The target is a disease resistance protein from rosids, possibly a single domain of it.

Target sequence: MSLNQEPMIAQLETVSDWITKLEYLQSLKLKSRDEKGRPWTLHMKSFENNAYLTDMYLLGSLSSTSIVSQFPLSLVELTLSHSKLQDDPMILLKDFPNLQTLCLLAESYTGTTMVCKSHSFPQLHVLKVWKLEQLEEWKIEPETLPCLRQLEIRSCCQYI

Starting binder sequence: MKKKKPFNFNHLEINLPPLLEFVLEAIEEVNGEGSEEAYEEILRSLLEAFLRAAEEAGGRPRRLSLFDDDDDDETQRAIFRFFLRVLANQ

Predicted structure:
Amino acid sequence: MSLNQEPMIAQLETVSDWITKLEYLQSLKLKSRDEKGRPWTLHMKSFENNAYLTDMYLLGSLSSTSIVSQFPLSLVELTLSHSKLQDDPMILLKDFPNLQTLCLLAESYTGTTMVCKSHSFPQLHVLKVWKLEQLEEWKIEPETLPCLRQLEIRSCCQYI
Amino acid sequence: MKKKKPFNFNHLEINLPPLLEFVLEAIEEVNGEGSEEAYEEILRSLLEAFLRAAEEAGGRPRRLSLFDDDDDDETQRAIFRFFLRVLANQ
Repeated sequence: MSLNQEPMIAQLETVSDWITKLEYLQSLKLKSRDEKGRPWTLHMKSFENNAYLTDMYLLGSLSSTSIVSQFPLSLVELTLSHSKLQDDPMILLKDFPNLQTLCLLAESYTGTTMVCKSHSFPQLHVLKVWKLEQLEEWKIEPETLPCLRQLEIRSCCQYI
Repeated sequence: MKKKKPFNFNHLEINLPPLLEFVLEAIEEVNGEGSEEAYEEILRSLLEAFLRAAEEAGGRPRRLSLFDDDDDDETQRAIFRFFLRVLANQ
């Protein structure tokens, strides 16, 4: 029996396969955090059968950004924590048609630059960005976030 | 009308490491040893059995929580006892 991530990945895939069978699921909170509070790998393969999923909270590292492109377009609320994305989530998620709340929490993105492109996030009302410690620059293009009502930026002191 | 509705939840919450750790502990308690392949098949069987048991309980459950921060200890112990019973019948 292994003490590391490899057996966990295979076991995580078993849970992921099981979740994809829950076709009427509307809300999913999936956390990969050990008893000491340390985040582990969170492995999901597909959401293709979860057509009614509107709320998703994911805590744990996503080993590939390709899973983000496969998130269901039905999402209204998304929270990412400790995802360690290497690609800009503001680019990956910019065209989600129903997204109203986005929370990028601690270590959700490990890059140094985020860009909010023009005409992005057509329905986003709430954007929270907390503890992205490597973030140095956030560029905001004109005519973006047209419905934004609440913006919270906390503990991102690396704005240089 | 249909004979039996598909099994469905509206809401699912899981903290994965303690769930997987409980499954491992339950398997080791019953037979003292496990392989990676046997673990995954047993895990799959337990998850499917849990869903079937919830369906047979006479209603559509709206929320299923496995080892989340909001679960009480009684719910977590019931899940573990269910796993032990399934393993004991293997």

Every structure and outcome described here is a model's prediction, and none has been measured.

What happens when the binder's phenylalanine 9 is changed to proline and its proline 18 to methionine? Phe9 rests against target Leu22, while Pro18 only grazes target Arg33. The variant far outperforms the start in silico and becomes the working design. Pro9 still meets Leu22 and Met18 finds no lasting partner, so contacts do not explain the gain. Proline may steady the loop before the binder's first strand, or methionine may suit the first helix better.

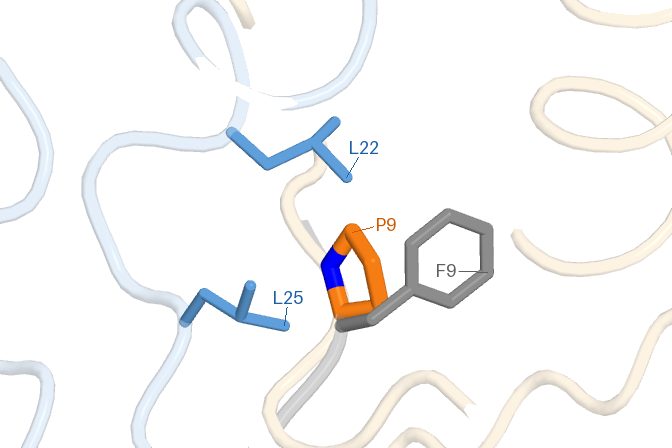
Phenylalanine 9 to proline beside target Leu22 and Leu25, with the old side chain gray, the new one orange and target residues blue. Dashes in these pictures mark polar contacts in a single prediction; the discussion ignores those that don't recur across predictions.

How does the binder respond to glutamate 21 to proline with tyrosine 39 to methionine? Glu21 sits near the like-charged target Glu35, and Tyr39 leans on target Gln11. This is a far poorer predicted binder, and it is dropped. The model cannot place it confidently on the target. Proline may disrupt the first helix, though losing the aromatic ring could also matter.

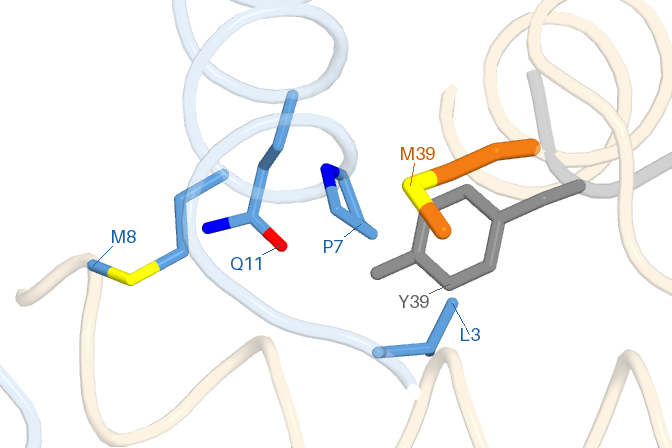
Tyrosine 39 to methionine, with target Leu3, Pro7, Met8 and Gln11.

What about lysine 5 to tryptophan and leucine 16 to aspartate? The binder's Lys5 has no regular partner, whereas its Leu16 nestles against target Leu12 and Val15 and forms a backbone hydrogen bond with target Lys31. The pair is predicted to impair binding severely and is discarded. No reliable binding arrangement emerges. Burying a carboxylate among nonpolar side chains is the likelier cause.

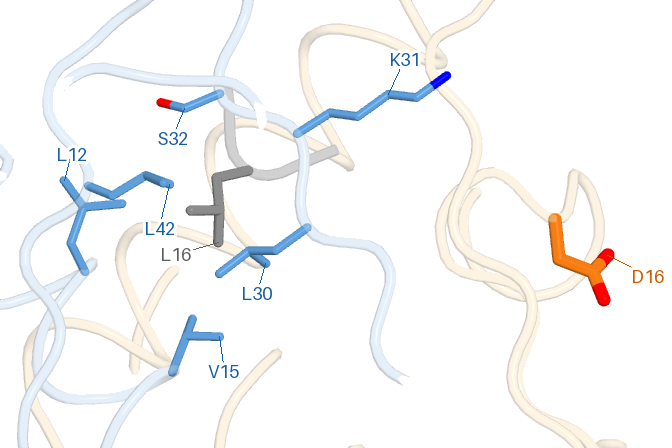
Leucine 16 to aspartate, laid onto the earlier pose, with target Leu12, Val15, Leu30 and Lys31.

Does it matter if isoleucine 14 goes to valine and arginine 60 to glutamate? The binder's Ile14 pairs its backbone with target Lys29 and Lys31 and touches target Leu30, while Arg60 makes no steady contact. Predicted binding is essentially unchanged, so the working design stays. Val14 keeps the same contacts, probably because both β-branched residues suit a strand, and Glu60 remains unengaged.

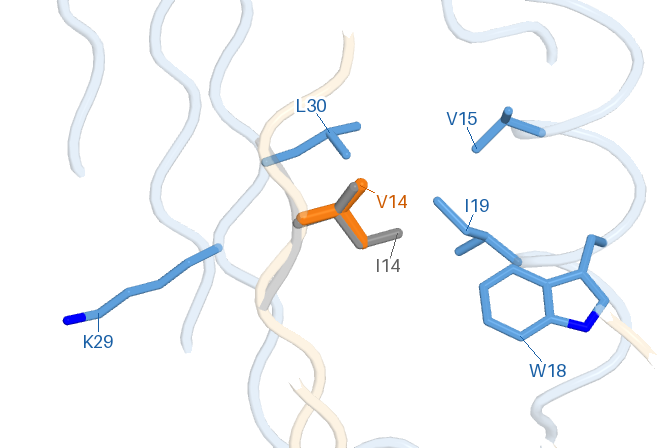
Isoleucine 14 to valine, with target Val15, Trp18, Lys29 and Leu30.

What follows from asparagine 10 to lysine and leucine 12 to isoleucine? The binder's Asn10 makes backbone hydrogen bonds with target Gln26 and Ser27. Its Leu12 does so with Ser27 and Lys29, and lies against target Trp18, Ile19 and Leu28. The variant performs about equally in silico and is not adopted. The backbone pairing survives, Lys10 adds contact with Gln26, and Ile12 trades Trp18 and Ile19 for target Leu22 and Leu25. This hydrophobic patch seems to accept more than one shape.

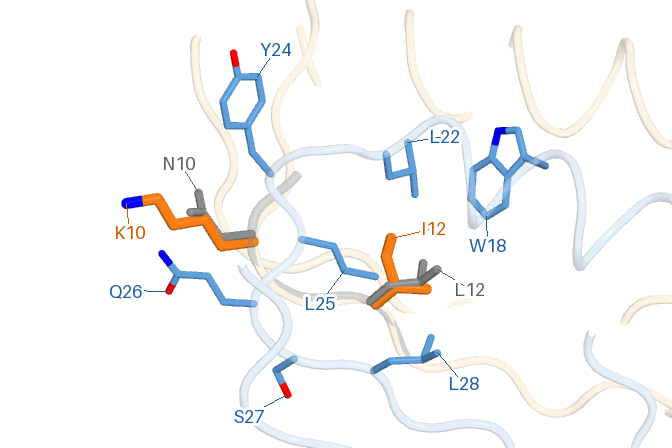
Leucine 12 to isoleucine and asparagine 10 to lysine, with target Trp18, Leu22, Leu25, Gln26 and Leu28.

Where do proline 9 to phenylalanine and glutamate 40 to leucine lead? The binder's Pro9 touches target Leu22, and its Glu40 lies against target Ala10 and Gln11, hydrogen-bonding to the latter. The result is a poorer predicted binder, which is set aside. Phe9 leaves Leu22 and merely brushes target Tyr24 and Leu25, while Leu40 keeps the packing but cannot make the hydrogen bond. Either loss could be responsible.

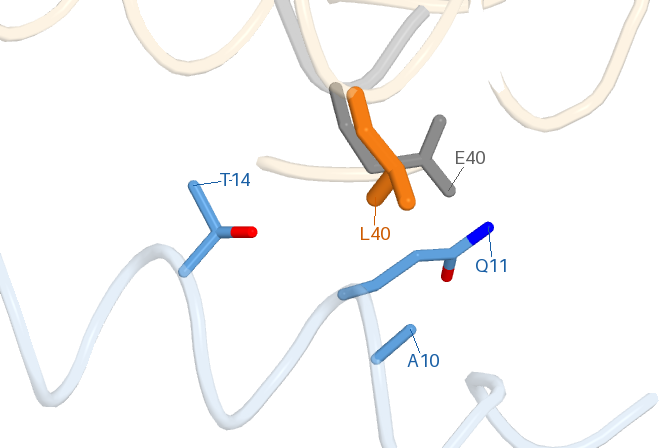
Glutamate 40 to leucine, with target Ala10, Gln11 and Thr14.

Suppose proline 9 to phenylalanine is paired instead with asparagine 8 to aspartate? Beside Pro9 and its contact with target Leu22, the binder's Asn8 touches target Tyr24 and hydrogen-bonds to the backbone of target Glu23. This variant underperforms in silico and is not kept. Neither new residue holds a steady contact. Both setbacks with Phe9 fit the idea that proline positions this loop, although neither isolates it.

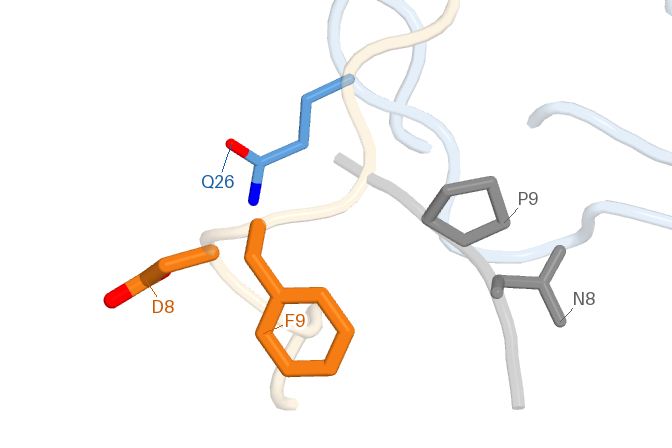
Asparagine 8 to aspartate and proline 9 to phenylalanine near target Gln26, with the old binder laid onto the new pose.

How does asparagine 10 to lysine fare alongside glutamate 36 to aspartate? The binder's Asn10 pairs with the backbone of target Gln26 and Ser27, and its Glu36 has no consistent partner. The edits are predicted to improve binding, and both enter the working design. Lys10 adds packing against Gln26, and Asp36 stays unengaged. The binder's first helix also gains contacts, Pro17 with target Pro7 and Glu21 with target Met1 and Leu3. Since Lys10 brought no gain when paired with Ile12, the credit cannot be assigned to it alone.

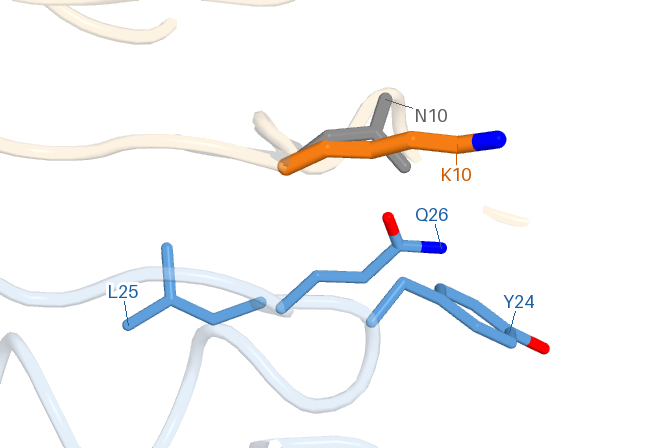
Asparagine 10 to lysine, with target Tyr24, Leu25 and Gln26.

What is the effect of tyrosine 39 to phenylalanine and aspartate 69 to asparagine? The binder's Tyr39 meets target Gln11, and its Asp69 forms salt bridges with target Lys31 and Arg33. The variant falls far behind in silico and is rejected. Phe39 still meets Gln11, but Asn69 loses its partners. Removing the negative charge beside these basic residues is a plausible cause, though the missing tyrosine hydroxyl may contribute.

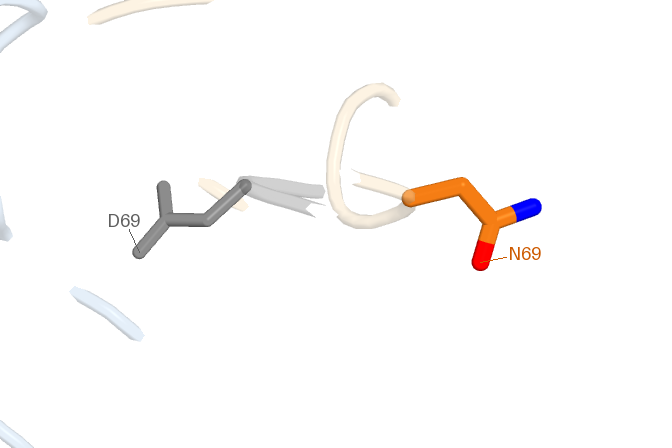
Aspartate 69 to asparagine, with the old binder laid onto the new pose and no target residue near enough to draw.

What comes of proline 17 to leucine with leucine 51 to arginine? The binder's Pro17 fits against target Pro7, Ser32 and Trp40, and its Leu51 against target Leu22. Predicted binding is greatly impaired, so neither edit stays. Leu17 exchanges Pro7 for target Met8, Arg33 and Asp34, Arg51 moves to target Trp18, and the salt bridge from binder Glu48 to target Lys21 disappears. Proline may be shaping the start of the helix, and arginine probably suits its nonpolar surroundings poorly.

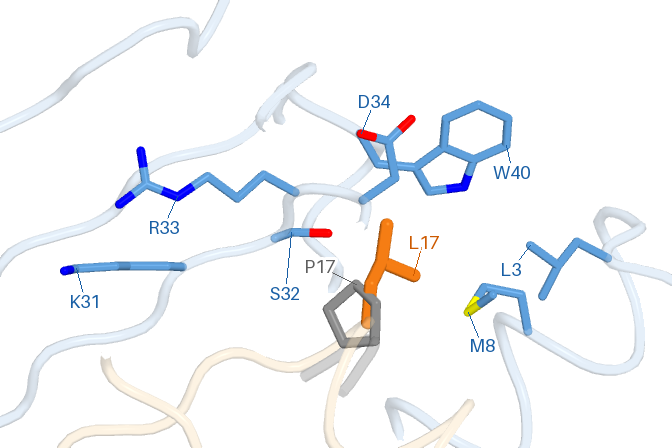
Proline 17 to leucine, with target Met8, Ser32, Arg33, Asp34 and Trp40.

And if asparagine 8 goes to aspartate while leucine 12 goes to valine? The binder's Asn8 contacts target Leu22, Tyr24 and the Glu23 backbone. Its Leu12 reaches target Trp18, Ile19 and Leu28. This is a poorer predicted binder and is not carried forward. Asp8 retains its contacts, while Val12 keeps the strand pairing and Leu28 but swaps Trp18 and Ile19 for target Leu25. Isoleucine made a similar swap without evident cost, so a negative charge near Glu23 may be the problem.

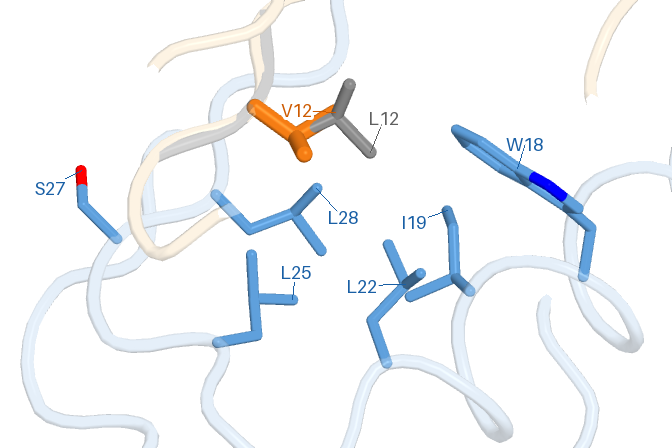
Leucine 12 to valine, with target Trp18, Ile19, Leu25 and Leu28.

What do glutamate 25 to lysine and leucine 66 to histidine do? The binder's Glu25 touches target Met1, and its Leu66 rests on target Trp18. The variant underperforms by a wide margin in silico and is dropped. The binder shifts position, with Lys25 unengaged and His66 against target Trp130. Binder Leu12 loses Trp18 too, suggesting that a polar ring at 66 unsettles this hydrophobic cluster, though the charge reversal cannot be excluded.

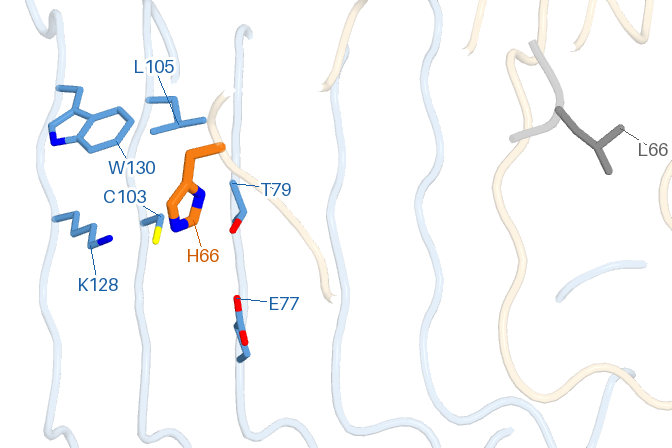
Leucine 66 to histidine, with the old binder laid onto the new pose, near target Leu105, Lys128 and Trp130.

How does leucine 51 to arginine behave together with arginine 62 to glutamate? The binder's Leu51 contacts target Leu22, and its Arg62 has no stable partner. The pair is predicted to impair binding, and the working design stands. Arg51 still reaches Leu22 and Glu62 is unengaged, but the first helix loses target Met1 and Pro7. Both Arg51 variants are consistent with a preference for a nonpolar side chain there.

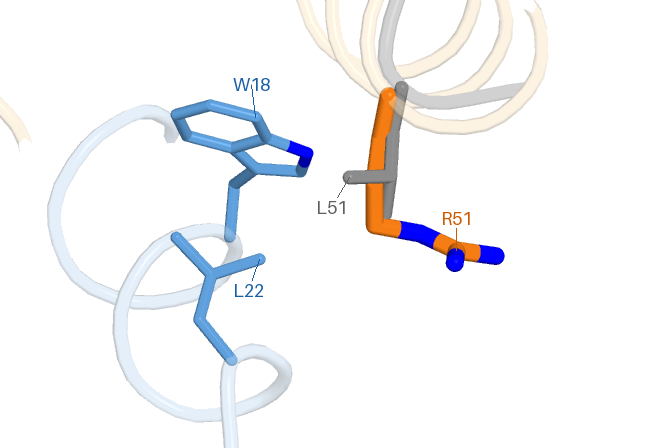
Leucine 51 to arginine, with target Trp18 and Leu22.

What results from proline 9 to alanine and glutamate 48 to proline? The binder's Pro9 sits on target Leu22, and its Glu48 forms a salt bridge with target Lys21. A much poorer predicted binder results, and it is discarded. Ala9 only skims target Tyr24 and Leu25, and Pro48 touches target Trp18 with the salt bridge gone. A looser loop and a kinked second helix could both contribute.

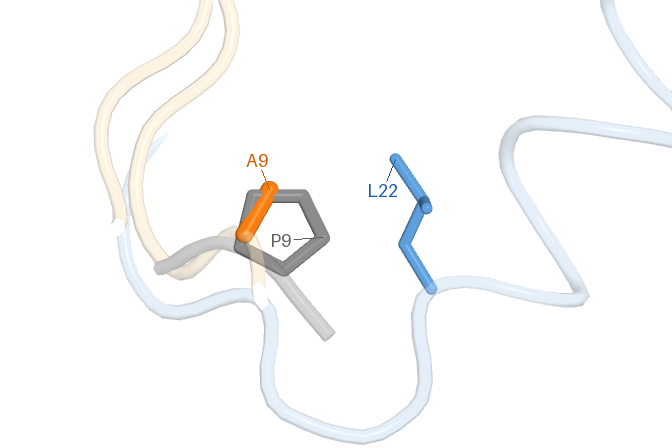
Proline 9 to alanine, with target Leu22.

What happens with leucine 12 to valine and leucine 20 to valine? The binder's Leu12 lies against target Trp18, Ile19 and Leu28, and its Leu20 against target Pro7 and Gln11. The variant roughly matches the working design in silico and does not replace it. Val12 again meets target Leu25 and Leu28, and Val20 meets target Gln11 and Leu12. Valine therefore seems tolerable at 12, which points toward Asp8 in the earlier pairing, unless Val20 compensates.

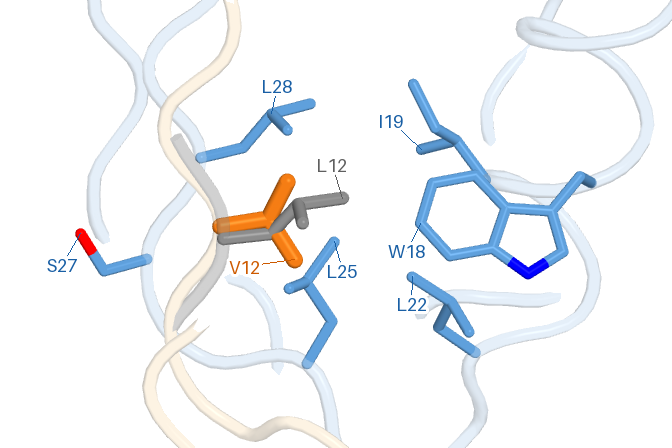
Leucine 12 to valine, with target Trp18, Leu22, Leu25 and Leu28.

The best design carries phenylalanine 9 to proline, asparagine 10 to lysine, proline 18 to methionine and glutamate 36 to aspartate, and far outperforms the start in silico.

Final binder sequence: MKKKKPFNPKHLEINLPMLLEFVLEAIEEVNGEGSDEAYEEILRSLLEAFLRAAEEAGGRPRRLSLFDDDDDDETQRAIFRFFLRVLANQ

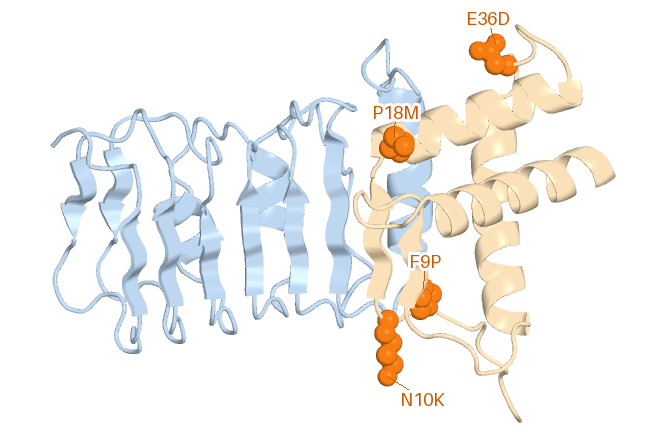
The final complex, with the target pale blue, the binder pale orange and the changed side chains as orange spheres.

The predictions favor a binder whose backbone, at positions 10, 12, 14 and 16, pairs with the target from Gln26 to Lys31. Branched nonpolar side chains suit binder positions 12, 14 and 20, with some freedom in size. Leucines at 16, 47, 51 and 66 cover the target's hydrophobic surface around Leu12, Val15, Trp18 and Leu22. Proline is favored at 9, against target Leu22, and at 17, against target Trp40, as are asparagine at 8 and tyrosine at 39. Acidic residues at 48, 68 and 69 complement target Lys21, Lys31 and Arg33.

Because the edits come in pairs, these preferences remain inferences. The predictions argue against charged or polar replacements for those leucines, prolines within the helices at 21 or 48, aspartate at 8, and loss of the negative charge at 69.